# Tuning a minibinder's side chains against a bacterial response regulator

A protein surface that mixes greasy side chains, charged groups and loop backbone poses a chemical problem: a partner must fit its shape while making up for the water it displaces from polar atoms. The target here, a bacterial two-component system response regulator, presented such a site to a helical minibinder of 66 residues.

Target sequence: MKKILIVEDHMDIRKLLKMTLEFDDFEIHEAATGDAGWALARELQPDIVLLDVMMPGTLNGLDVCRRIKSDPGMRHTKVVMLTARVQSDDRAAGFVAGADDYLMKPFSTLQVLETIYRMEAAS

Starting binder sequence: MTELERTRALVILKADVLVVLISAFERNVAAGGARGERNAKLYSEFIAVFYDDYQETKAKLKRLEQ

Co-folded model of the target and the binder:
Amino acid sequence: MKKILIVEDHMDIRKLLKMTLEFDDFEIHEAATGDAGWALARELQPDIVLLDVMMPGTLNGLDVCRRIKSDPGMRHTKVVMLTARVQSDDRAAGFVAGADDYLMKPFSTLQVLETIYRMEAAS
Amino acid sequence: MTELERTRALVILKADVLVVLISAFERNVAAGGARGERNAKLYSEFIAVFYDDYQETKAKLKRLEQ
């Protein structure tokens, strides 16, 4: 069973993602902040992380992505960034931080599932 | 799961997600302020995307049931 970690500060977007992913057989974990997301990522060593770029607190999504991608224990972990911006700056920053893909808000059920299936196939 | 069964399940899922999004929109309109307006706009954008997706899946289901 693949482990998916959702790191998103908007409760209703987390719920949307959880409902969508529960459609298939995944072990789903959630965090509402970058700090909690990083702590859970270290504990779980998840297969896939859905990671919001813009989060309040000490660590934003790019900080968490860089930490995950620099951790030798999480070489298998695929990171999908969730972004509200269409500007190339966000996509370029995600690429430099090592993100494997990204979803632009608003995203559909189909876009979420197709992205997850691509990440599974790549692992 | 057959394509018919999967499509039926997706219609239900997408309807349930729309309920979540509409509730989120309404709560943020009621909350008001800059944050409430920003969030309400975000959820209205999600509603538009999910409504179209839901309608397309319903149309697919109708075709599969014929």

All structures and binding outcomes were computed, not measured. Each variant was made from the best design so far, called the template, and compared with it.

## 1. L42M

Binder L42, in the second helix, rested against target H10. According to the prediction, the L42M variant bound better than the starting design. Methionine kept that contact and also reached target I13, probably because its unbranched side chain could extend farther. L42M joined the template.

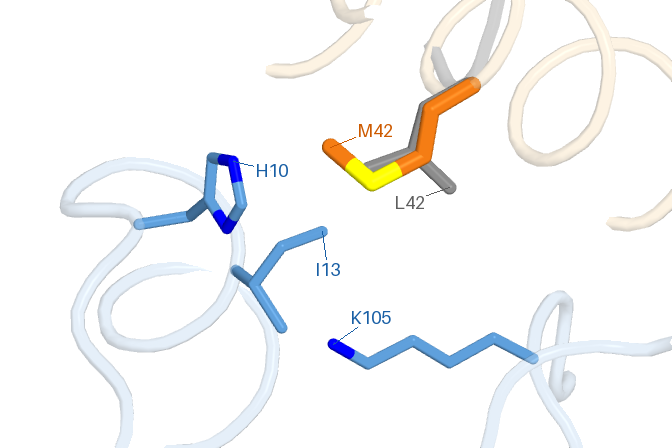
L42M is shown with the old side chain in gray, the new one in orange, and target H10, I13 and K105 in blue. The close-ups each come from a single predicted structure, whose polar contacts are dashed; some don't hold up in repeat predictions, and the text doesn't count them.

## 2. R27A

Binder R27, in the first helix, formed a salt bridge with target D12. With R27A, binding was expected to be severely compromised. Alanine made no lasting target contact, which suggested that the lost charge pair had been an important anchor. The template kept R27.

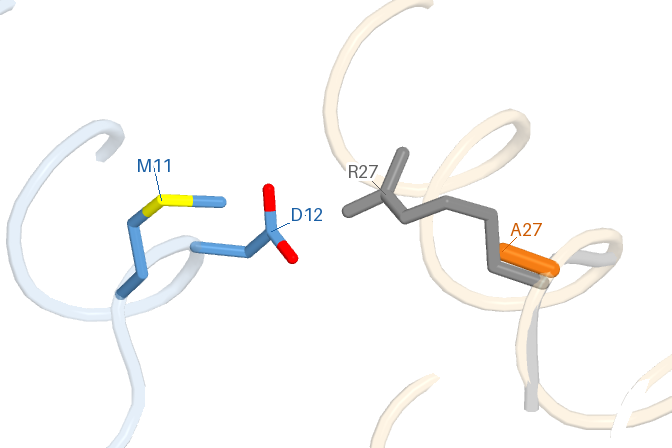
R27A is shown with target M11 and D12.

## 3. I12E

Binder I12, in the first helix, had no persistent contact with the target. In modelled binding, the I12E variant was essentially unchanged. Glutamate found no partner either, so the position was probably too far from the interface for its charge to matter. The mutation was not kept.

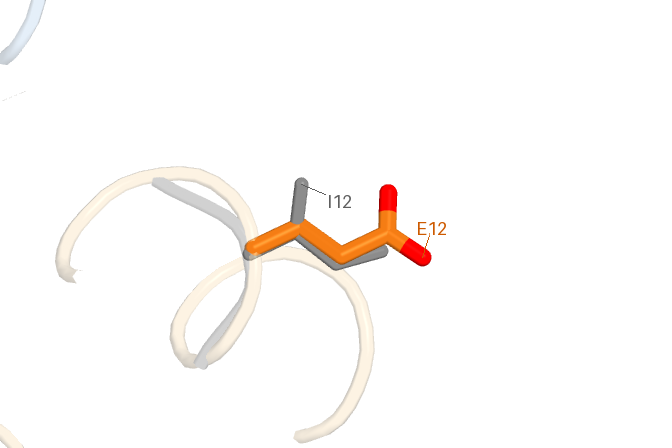
I12E is shown with no target residue near enough to draw.

## 4. D16I

Binder D16, in the first helix, only grazed target M19. With D16I, predicted binding deteriorated relative to the template. Isoleucine settled against M19, while binder V20 traded target M19 for D12, binder L13 lost target T20, and binder V17 gained target L16. This reshuffling may have cost more than it returned, and D16 stayed.

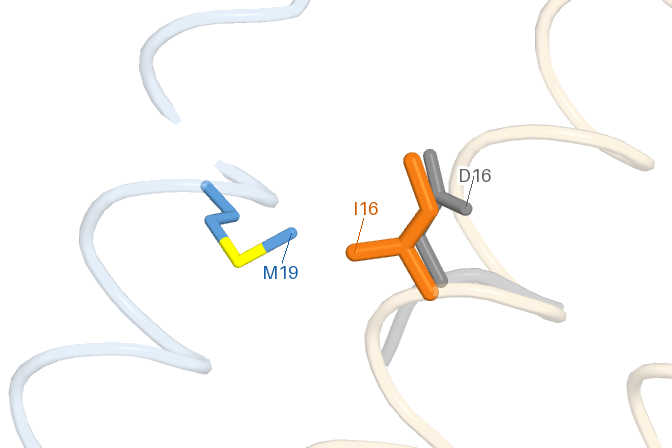
D16I is shown beside target M19.

## 5. K14I

Binder K14, in the first helix, lay against target T109. The prediction had the K14I variant binding better than the template. Isoleucine still touched T109, perhaps covering it without the cost of partly burying a charge. Elsewhere, binder V17 met target L16, and binder D53 gained a hydrogen bond to target S108 and contact with target L110, although binder N39 lost its hydrogen bond to target H10. K14I was carried forward.

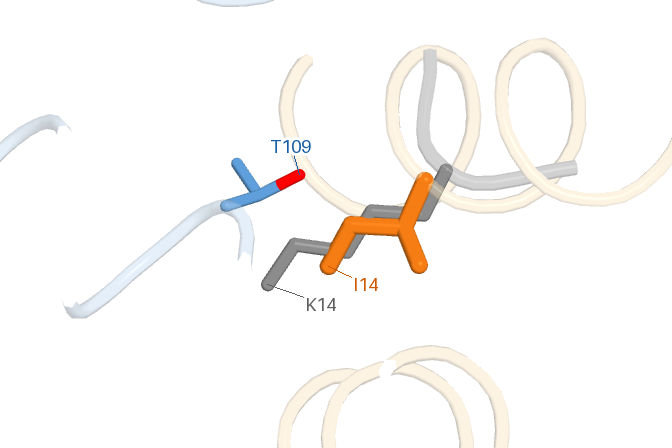
K14I is shown beside target T109.

## 6. L13S

Binder L13, in the first helix, nestled among target M19, T20 and F23. The L13S mutation was predicted to compromise binding. Serine reached only F23 and was probably too small and polar to cover this largely nonpolar stretch of target helix. Leucine was retained.

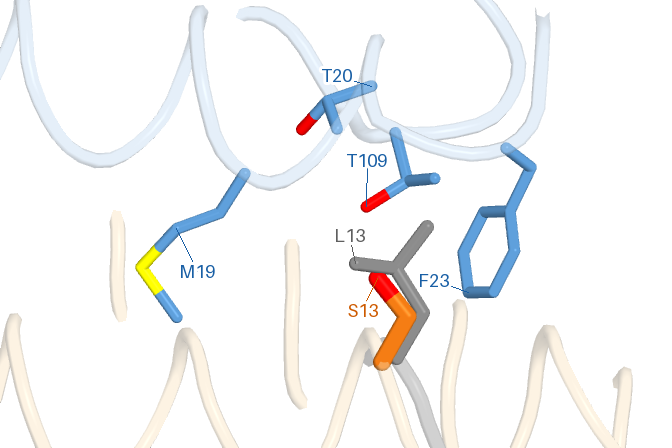
L13S is shown with target M19, T20, F23 and T109.

## 7. L13M

The same binder leucine, touching target M19, T20 and F23, was next replaced by methionine. In computed binding, the L13M variant was about unchanged. Methionine preserved those contacts and touched target T109, while binder D53 lost target L110. Either sizeable hydrophobic residue seemed adequate, and the template kept L13.

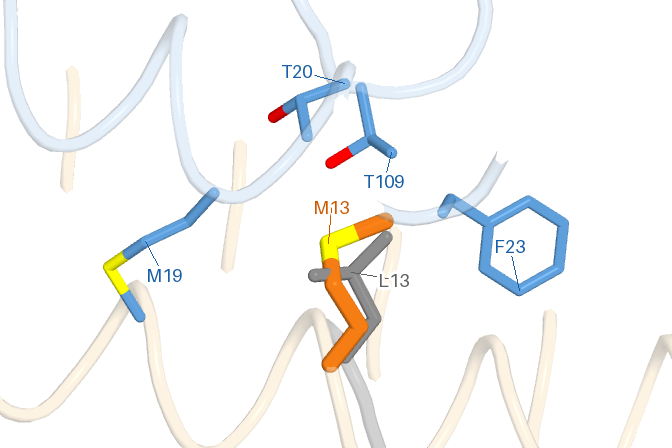
L13M is shown with target M19, T20, F23 and T109.

## 8. F46V

Binder F46, in the second helix, sat between target helix residues I13 and L16 and target loop residues K105, P106 and F107. With F46V, predicted binding deteriorated sharply. The variant could not be placed reliably on the target, so its contacts were unknown. Valine presumably left empty much of the space that the ring had filled. F46 stayed.

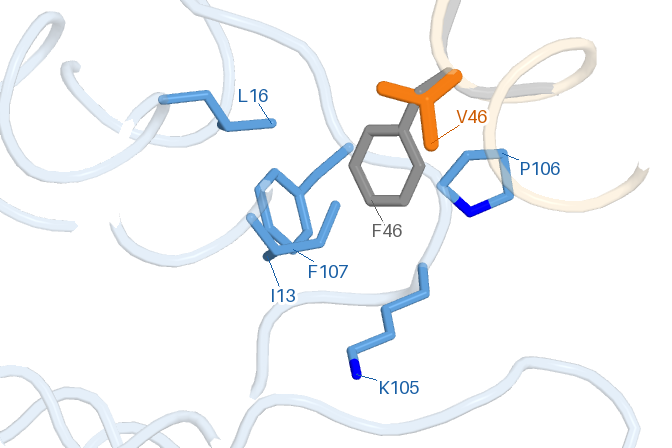
F46V is shown with target I13, L16, K105, P106 and F107.

## 9. F50N

Binder F50, a helical turn farther along, leaned on target S108 and T109. According to the prediction, the F50N variant bound better than the template. Asparagine still touched S108 and formed hydrogen bonds with the backbone of target F107 and T109, as well as the T109 side chain. Its amide probably satisfied polar groups that a phenyl ring could only cover. Binder I14 also gained target L110 and binder V49 gained target F107, while binder F46 lost target L16. F50N joined the template.

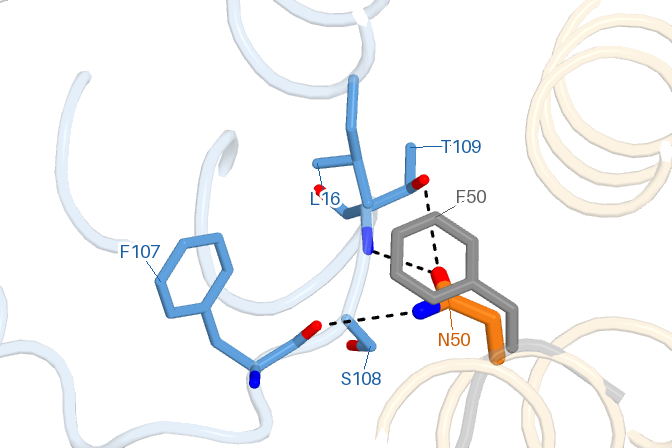
F50N is shown with target L16, F107, S108 and T109.

## 10. E45P

Binder E45, in the second helix, touched target P106. With E45P, binding was expected to suffer. Proline kept that contact, while binder V49 lost target F107 and binder Y43 gained a hydrogen bond to target D12. Proline lacks a backbone amide hydrogen and may have distorted the helix just ahead of binder F46. The template kept E45.

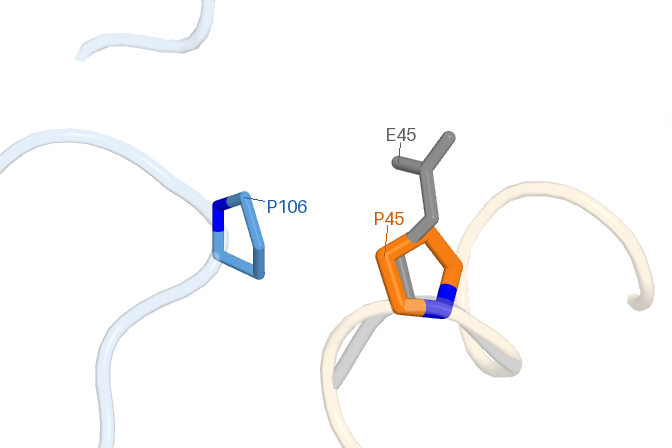
E45P is shown beside target P106.

## 11. L21R

Binder L21, in the first helix, made a hydrophobic contact with target L16. In modelled binding, the L21R variant was badly impaired. Arginine still touched L16 and hydrogen-bonded to the backbone of target F107, as did binder D53 to that of target T109. However, binder L13, V17 and M42 lost target M19, L16 and H10, respectively. Burying a bulky, charged group probably outweighed the added bonds, and leucine stayed.

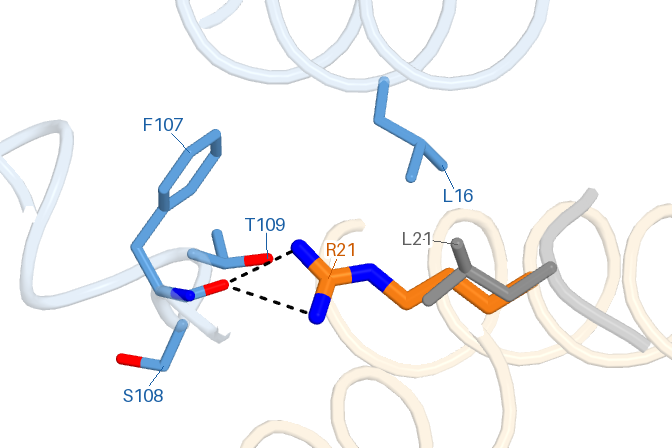
L21R is shown with target L16, F107, S108 and T109.

## 12. T2S

Binder T2, in the loop at the start of the chain, made no lasting target contact. With T2S, predicted binding held roughly steady. Serine also stayed clear of the target, as might be expected for a conservative change outside the interface. It was not adopted.

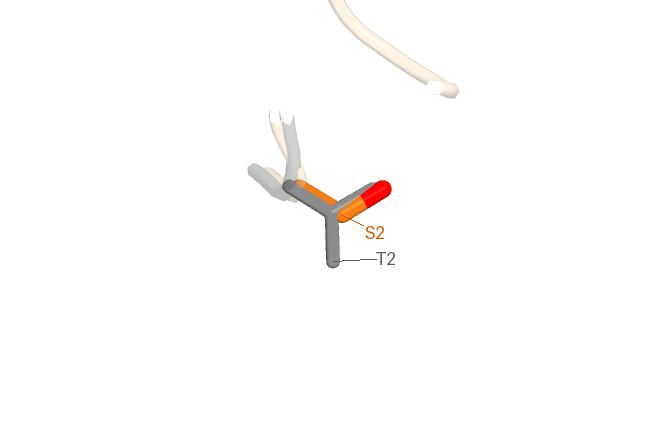
T2S is shown with no target residue near enough to draw.

## 13. D53L

Binder D53, in the second helix, hydrogen-bonded to target S108 and touched target L110. The prediction had the D53L variant binding much like the template. Leucine touched both residues but gave up the hydrogen bond. Binder V17 gained target T109 and binder F46 regained target L16, whereas binder L10 lost target L110 and binder L13 and I14 lost target T109. The changes apparently cancelled out, and D53 remained.

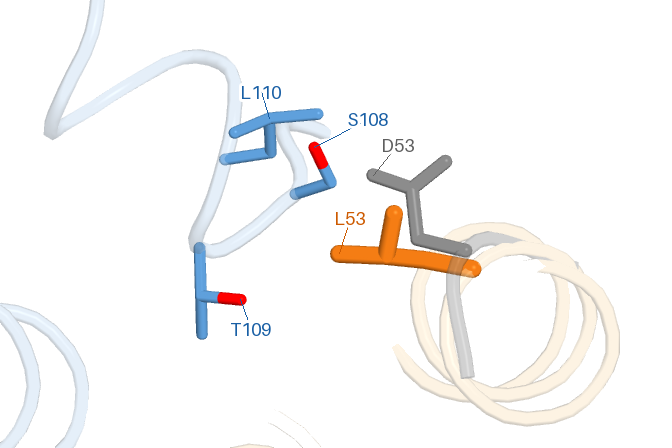
D53L is shown with target S108, T109 and L110.

## 14. N50Q

Binder N50 hydrogen-bonded to target F107 and T109 and lay against target S108. The N50Q mutation was expected to leave binding largely untouched. Glutamine lost the bond to the F107 backbone but kept the other interactions, suggesting that an amide engaging T109 mattered more than its exact reach. The template kept N50.

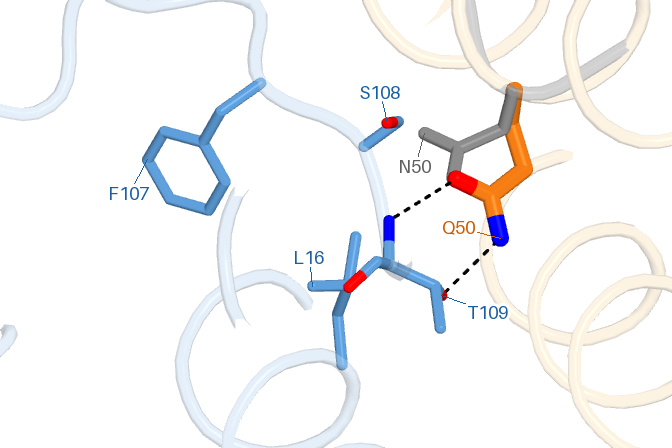
N50Q is shown with target L16, F107, S108 and T109.

## 15. V17R

Binder V17, in the first helix, sat against target L16 and M19. In computed binding, the V17R variant was severely impaired. Arginine kept both contacts and added hydrogen bonds to target T20 and the M19 backbone, but binder Y43 lost target I13 and binder V49 lost target F107. A large, charged residue probably fitted poorly in this hydrophobic centre. Valine stayed.

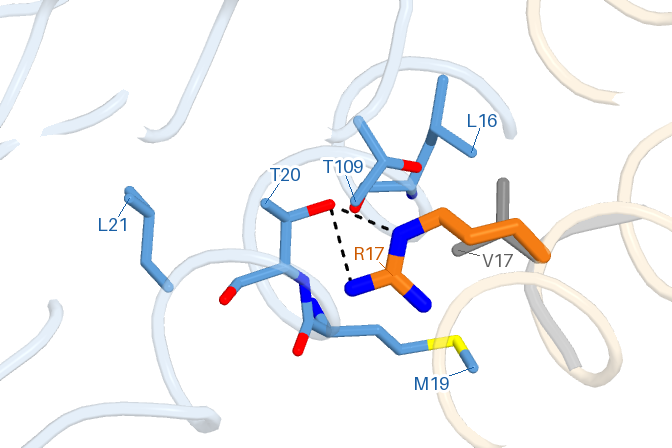
V17R is shown with target L16, M19, T20, L21 and T109.

## 16. D16P

Binder D16, still only brushing target M19, was changed to proline. With D16P, predicted binding held about level with the template. Proline rested on M19 and binder V17 gained target T109, while binder L13 lost target M19 and T109 and binder I14 lost T109. The contacts did not explain why proline was tolerated in this helix when isoleucine was not. D16 was retained.

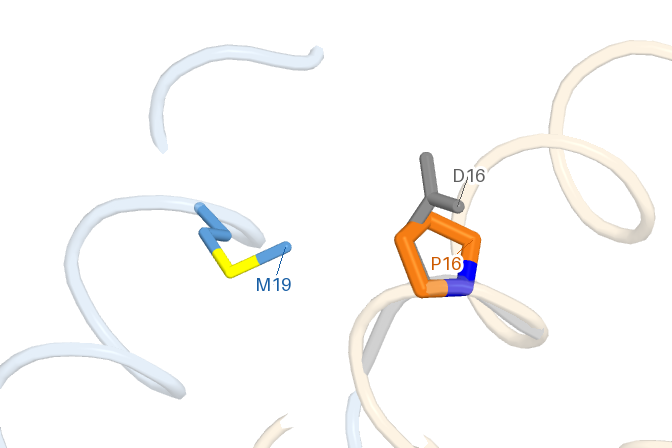
D16P is shown beside target M19.

## The resulting design

The best design overall was L42M+K14I+F50N. It was predicted to bind far better than the starting design, and its interface was modelled with confidence.

Final binder sequence: MTELERTRALVILIADVLVVLISAFERNVAAGGARGERNAKMYSEFIAVNYDDYQETKAKLKRLEQ

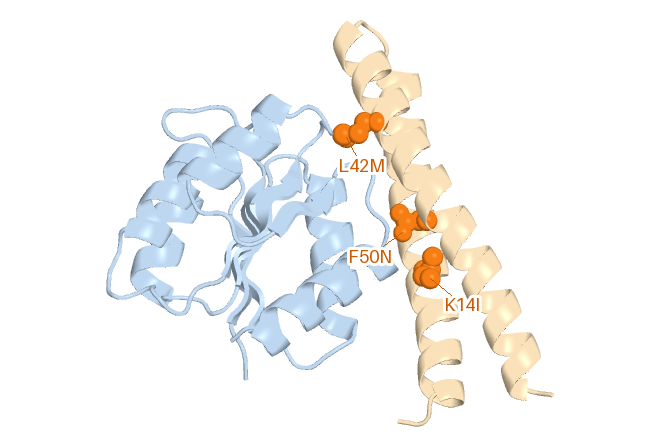
The final complex is shown with the target in pale blue, the binder in pale orange, and the side chains of L42M+K14I+F50N as orange spheres.

## What this target wants from a binder

The predictions favored a hydrophobic centre with well-placed polar anchors. On the binder's first helix, that meant leucine or methionine at 13 against target M19, T20 and F23, isoleucine at 14 over target T109, nonpolar residues at 17 and 21 against target L16, and arginine at 27 paired with target D12. Binder R6 also formed a salt bridge with target D24, but its contribution was untested.

On the second helix, they favored methionine at 42 reaching target H10 and I13, a large ring at 46 between the target's helix and loop, and an amide at 50 hydrogen-bonded to target T109. Position 53 accepted either aspartate or leucine.

They argued against shrinking binder residues 13, 27 or 46, and against isoleucine at 16, proline at 45, and arginine at 17 or 21. In the hydrophobic centre, added hydrogen bonds did not appear to repay the cost of a bulky charge.